# Minibinder designs against a Comamonadaceae DUF3717 domain-containing protein

The binder covers a largely hydrophobic patch of helices and a neighbouring, more polar loop on its target, a DUF3717 domain-containing protein from Comamonadaceae.

Target sequence: MSQLHFAQLNAALSRCMAEHPPEGQEHRLHADANLMGGLWARMVVERLDTVDLVDVDVRVQQAIELWSPAT

Starting 91-residue minibinder: DVEELERLAEFIEKLYNSIMDESAEGGEGSERGEKLRRDLRSLAEFLLSIMEEMLENGDDSEAARRVLRRYFNKFMIKAFQLHQYLAAQAQ

The two are predicted to dock like this:
């Protein structure tokens, strides 16, 4: 798969945040949510529907794979 | 430092504007949608004011950083919530 779609990222981030709600007085997110959140925000700001997987940090890719709904 | 705060402020403004522009396209607002928009605006405004004070006063204390982190997290969470609400409305 050479492209990551925003819908995939959004679904993975949603699942991560549902499983690990923000915690503490600082509203800390799970580490995977923070990783995915950075890419999420970029895609929202830039109005991107897709990004090339080769341009995505491997840690972010791993988080998306972990939290993705079953396909 | 000053460059980090300026970059963060720019990021906050860009994300806020992008989501609020989407919200303007959403048609009639529900009470929930209006509250989400107000909350996001308030968080963005307060967060930017904190950063401005830190820059003006040179305040890089742990206390200031903790407040900044708290409101940044709240802003990101609210931004995500509003975006999800708008996506549901577009269905």

Binder helix 1 lies against target A41, V44 and V45. Helix 3 runs from the target loop around E26 and H27 to the patch formed by L13, M17 and W40.

All structures are predicted, and every outcome comes from scoring those modelled interfaces, not from measurement. Each design is compared with the template, the best design up to that point.

## 1. S18Y

S18Y scores far below the template. The serine rests on target V44 and hydrogen-bonds to its backbone. Tyrosine keeps the packing and reaches target R47 but loses that bond, suggesting that a short polar side chain fits better here.

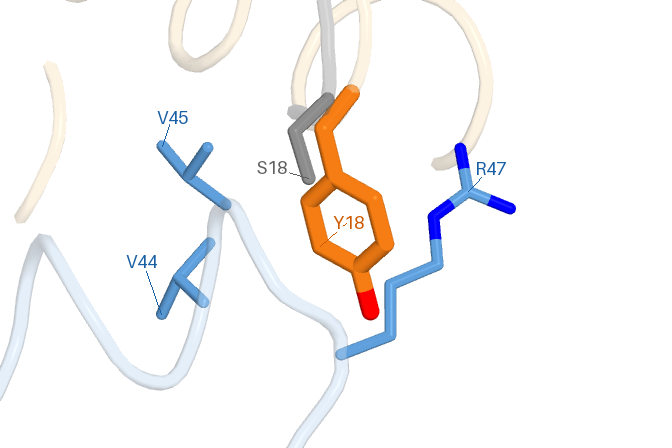
S18Y beside target V44, V45 and R47, with the old side chain gray, the new one orange and target residues blue. In every panel, a dashed line is a polar contact in that particular model; the description keeps to bonds found in a majority of the models.

## 2. L15F

L15F is predicted to be very damaging. Leucine sits against target A41, V44 and V45, and phenylalanine adds W40, while binder H83 loses target V44. The larger ring may disturb an already close fit.

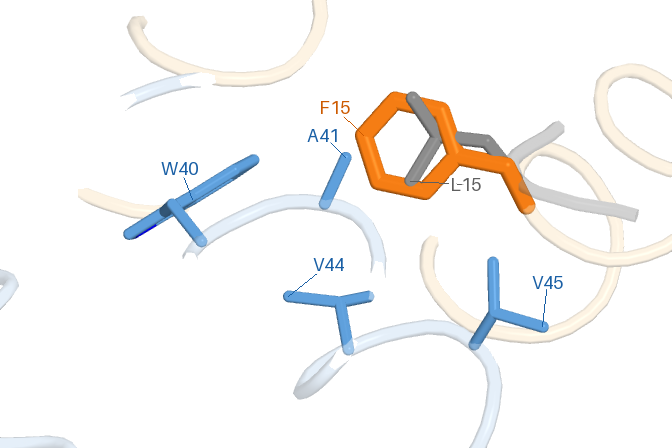
L15F with target W40, A41, V44 and V45.

## 3. K74L

K74L scores above the template and is carried forward. Both side chains lie against target H27, and no other contact changes. Leucine plausibly offers the histidine ring a nonpolar surface without bringing a charge alongside it.

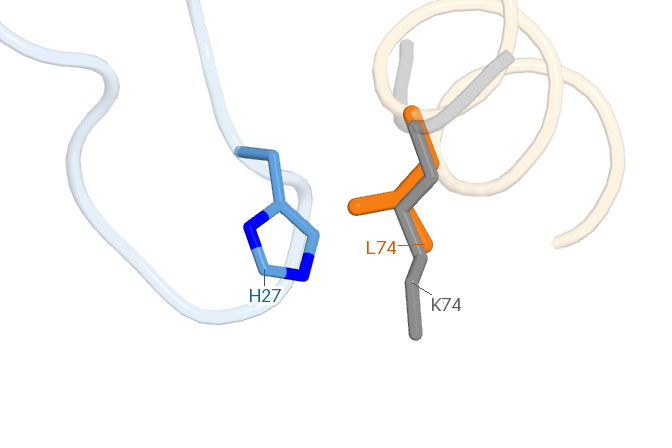
K74L next to target H27.

## 4. R66H/L74Y

The R66H/L74Y design falls far below the template. Histidine packs against and hydrogen-bonds to target E26, which arginine only grazes in this template, and tyrosine stays on target H27. Binder L15 loses target W40, but the contacts do not clearly explain the drop or single out either substitution.

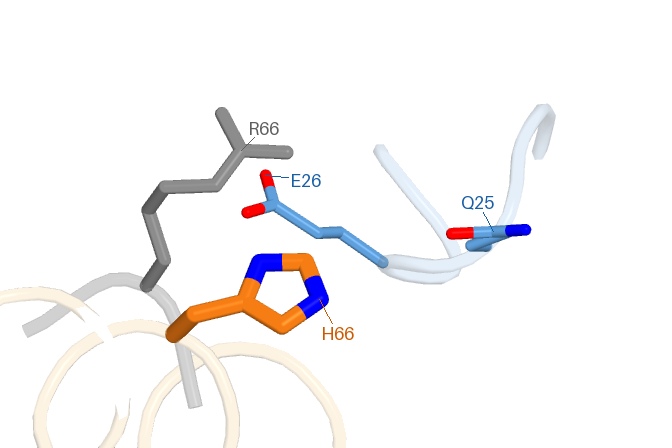
R66H with target Q25 and E26.

## 5. L74A/F80Y

Together, L74A/F80Y are predicted to be highly damaging. Alanine nearly loses touch with target H27. Tyrosine keeps the phenylalanine's contacts with target L13, M17 and W40 and hydrogen-bonds to S14, while binder L15 loses target W40 and A41. Either reduced packing at the loop or the added hydroxyl could be responsible.

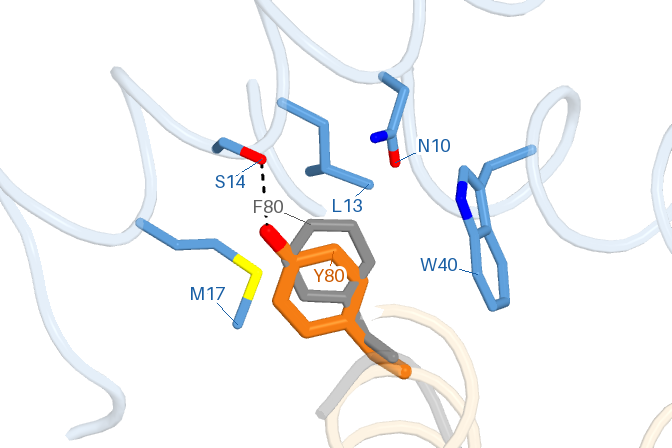
F80Y among target N10, L13, S14, M17 and W40.

## 6. N73E/F80L

N73E/F80L scores well below the template. Position 73 trades its hydrogen bond to the target E26 backbone and its H27 contact for a salt bridge with R28 and a bond to the L29 backbone. The smaller L80 loses target S14, and binder S18 loses its hydrogen bond. The binder may sit differently, through either substitution.

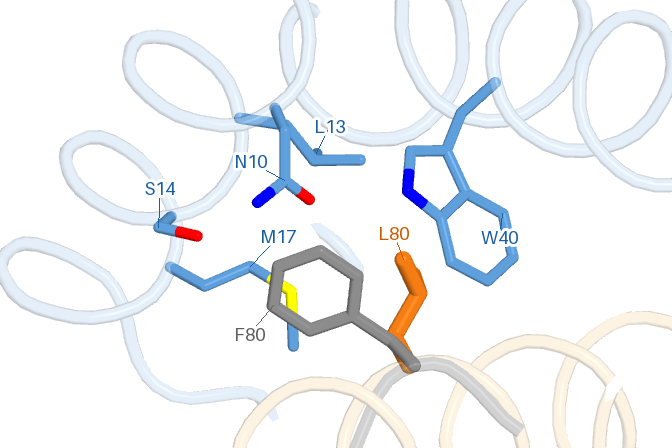
F80L among target N10, L13, S14, M17 and W40.

## 7. R69H/I77E

R69H/I77E is predicted to be severely damaging. The binder cannot be placed reliably, so its new contacts are unknown. In the template, R69 only brushes target E26, whereas I77 sits against target P22 and L29. A carboxylate probably suits those nonpolar residues poorly, although R69H may contribute too.

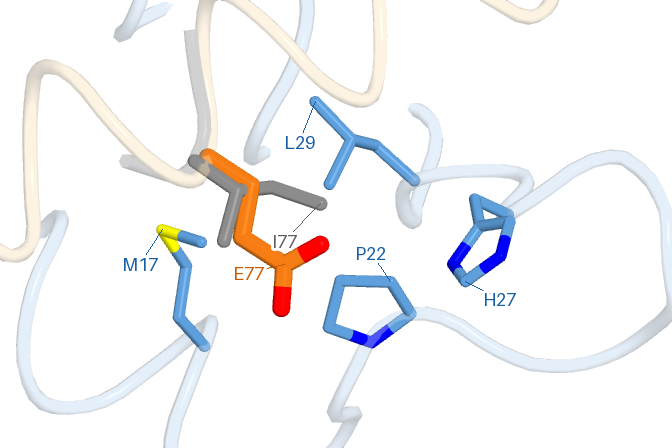
I77E with target M17, P22, H27 and L29.

## 8. A44L/F72K

A44L/F72K is predicted to be advantageous, and both substitutions join the template. Neither binder position contacts the target consistently before or after, though binder F11 gains target V45. The benefit may come indirectly from how helices 2 and 3 settle within the binder.

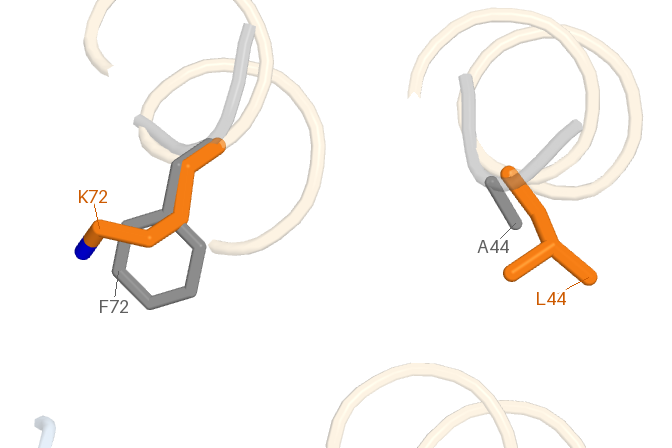
A44L/F72K, with no target residue near enough to draw.

## 9. V67R/M76N

With V67R/M76N, the design scores above the template and replaces it. Position 67 has no stable target contact in either form. M76 skims target G37 and A41, asparagine makes no lasting contact, and binder H83 loses target V44. These changes do not explain the gain.

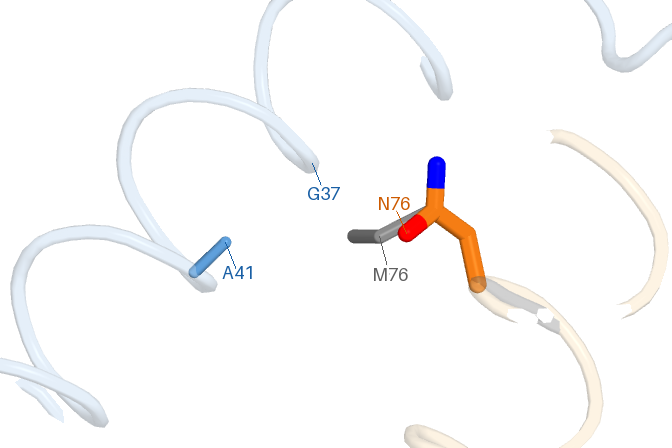
M76N near target G37 and A41.

## 10. M54L/A90P

M54L/A90P scores about level with the template and is not kept. Neither position, in binder helices 2 and 3 respectively, engages the target before or after. Proline usually disrupts a helix but probably costs little so near the chain's end.

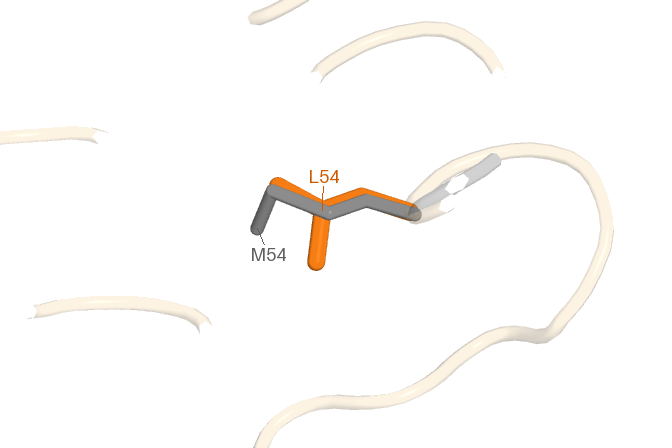
M54L, with no target residue close enough to show.

## 11. R69H/Q84T

R69H/Q84T lands far below the template. Here R69 forms a salt bridge with target E26, which the shorter, mostly neutral histidine hardly reaches. Threonine also drops the glutamine's hydrogen bond to target N10. This design alone cannot separate the two losses.

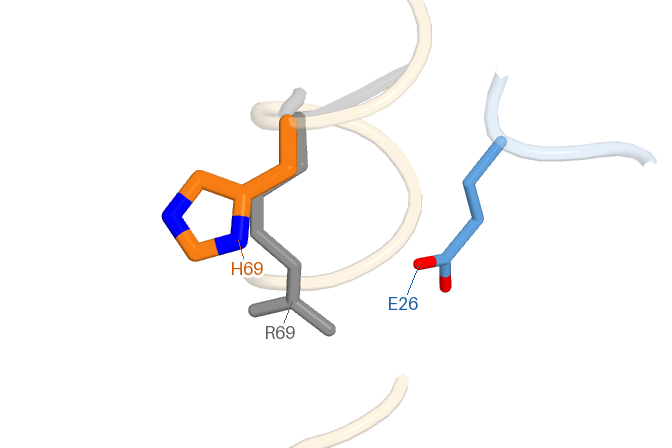
R69H beside target E26.

## 12. F11Y/D21Y

F11Y/D21Y is predicted to be damaging. Y11 retains the packing against target A41, R42 and V45 and adds a hydrogen bond to the R42 backbone. Position 21 gives up a marginal contact with target R47. Binder S18 also loses its bond to target V44, which may outweigh the new one.

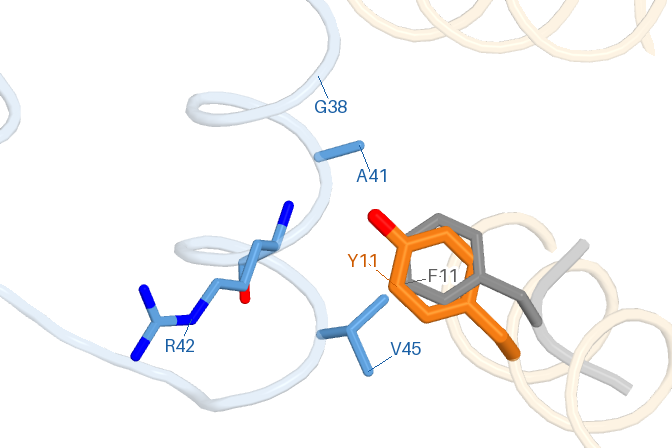
F11Y with target G38, A41, R42 and V45.

## 13. R70A

R70A alone scores far below the template. Arginine lies against target E26, and the alanine design has no dependable predicted placement. The long, positive side chain may help hold helix 3 against this acidic spot on the loop.

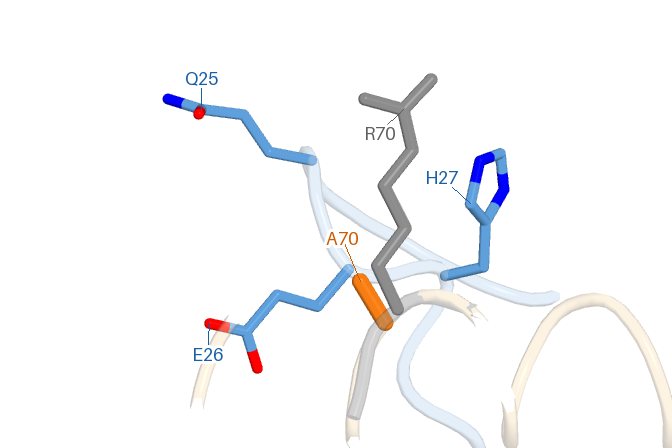
R70A laid onto the earlier design's pose, with target Q25, E26 and H27.

## 14. E45R

E45R is predicted to be tolerated, with no clear gain, so the template stays. Neither side chain at this helix 2 position makes a persistent target contact, which probably explains why reversing the charge matters little.

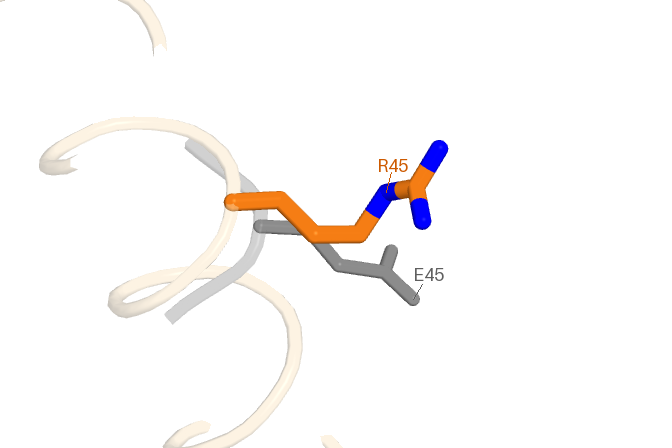
E45R, with no target residue within drawing range.

## 15. Q84A

Q84A scores about the same as the template and is not adopted. The hydrogen bond to target N10 disappears, while binder H83 regains target V44. That bond appears dispensable, pointing to R69H as the likelier problem in design 11, though threonine could carry its own cost.

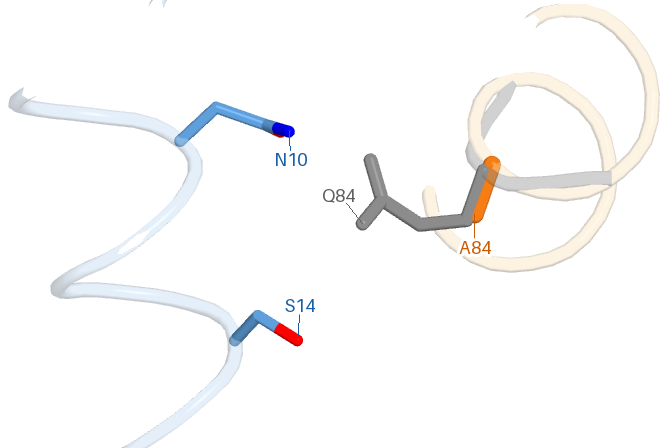
Q84A near target N10 and S14.

## 16. R66Y

R66Y is predicted to be neutral, leaving the template unchanged. Tyrosine preserves the packing against target E26 but cannot form the arginine's salt bridge. Binder R69 may supply enough charge pairing by itself.

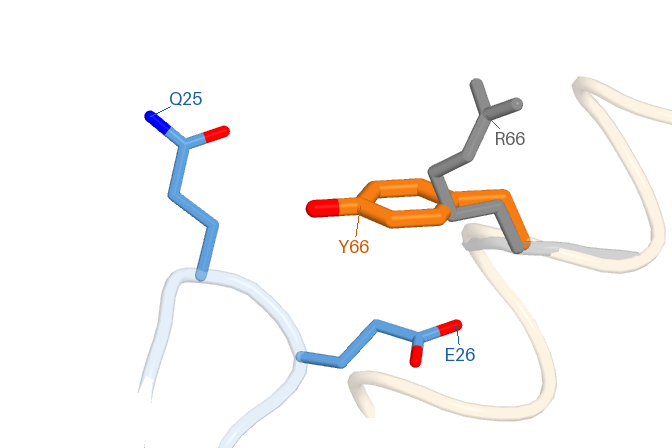
R66Y with target Q25 and E26.

## 17. L15A

L15A is predicted to be strongly damaging. Alanine loses target A41 and scarcely reaches V44 and V45, and a new contact between binder I19 and target V44 does not make up for it. Alongside L15F, this suggests that the site needs a hydrophobic side chain of about leucine's size.

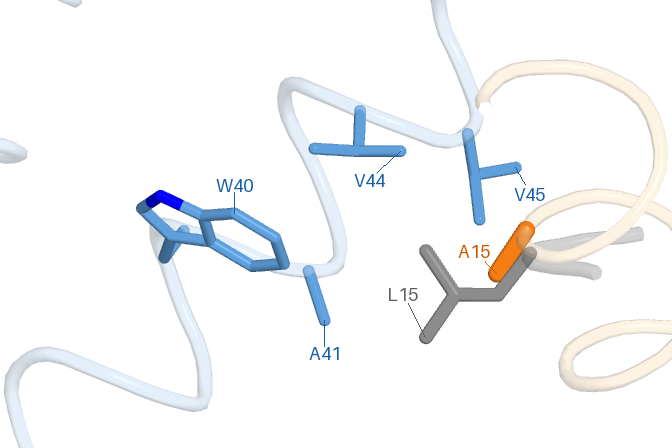
L15A with target W40, A41, V44 and V45.

## 18. E45R/R70A

Combining E45R/R70A puts the design far below the template. Binder position 45 remains off the interface, A70 loses the arginine's contact with target E26, and binder S18 loses its hydrogen bond. The two single substitutions point to R70A as the cause.

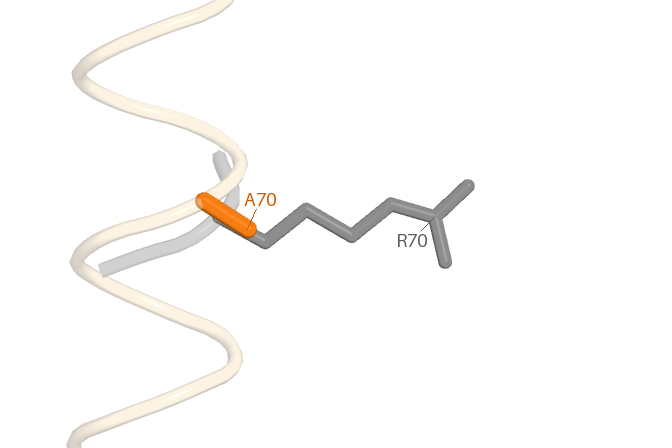
R70A with the old binder laid onto the new pose and no target residue near enough to draw.

## The final design and what the target favors

The best design is design 9, which carries A44L/V67R/F72K/K74L/M76N. It scores far above the start and has a confidently predicted interface.

Final sequence: DVEELERLAEFIEKLYNSIMDESAEGGEGSERGEKLRRDLRSLLEFLLSIMEEMLENGDDSEAARRRLRRYKNLFNIKAFQLHQYLAAQAQ

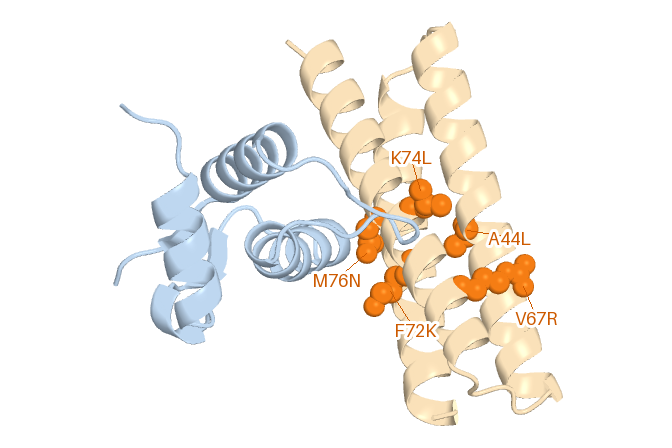
The whole final complex, with the target pale blue, the binder pale orange and side chains that differ from the start as orange spheres.

On binder helix 1, the predictions favor F11 and a medium-sized hydrophobic L15 over target A41 and V45, with a small S18 bonding to the target V44 backbone. On helix 3, they favor arginines at 69 and 70 beside target E26, leucine at 74 against target H27, and hydrophobic I77 on target P22 and L29. They also favor N73 bonding to the loop backbone and F80 on target L13, M17 and W40. Support for positions 11, 69, 73, 77 and 80 comes only from paired substitutions, as does the benefit of A44L/F72K and V67R/M76N.

The salt bridge from binder R66 and the hydrogen bond from Q84 each look optional. The predictions argue against bulk at 18, a much larger or smaller residue at 15, truncation of R70 and, less certainly, a negative charge at 77. Added contacts do not by themselves improve predicted binding, and preserving the close fit of both helices appears to matter more.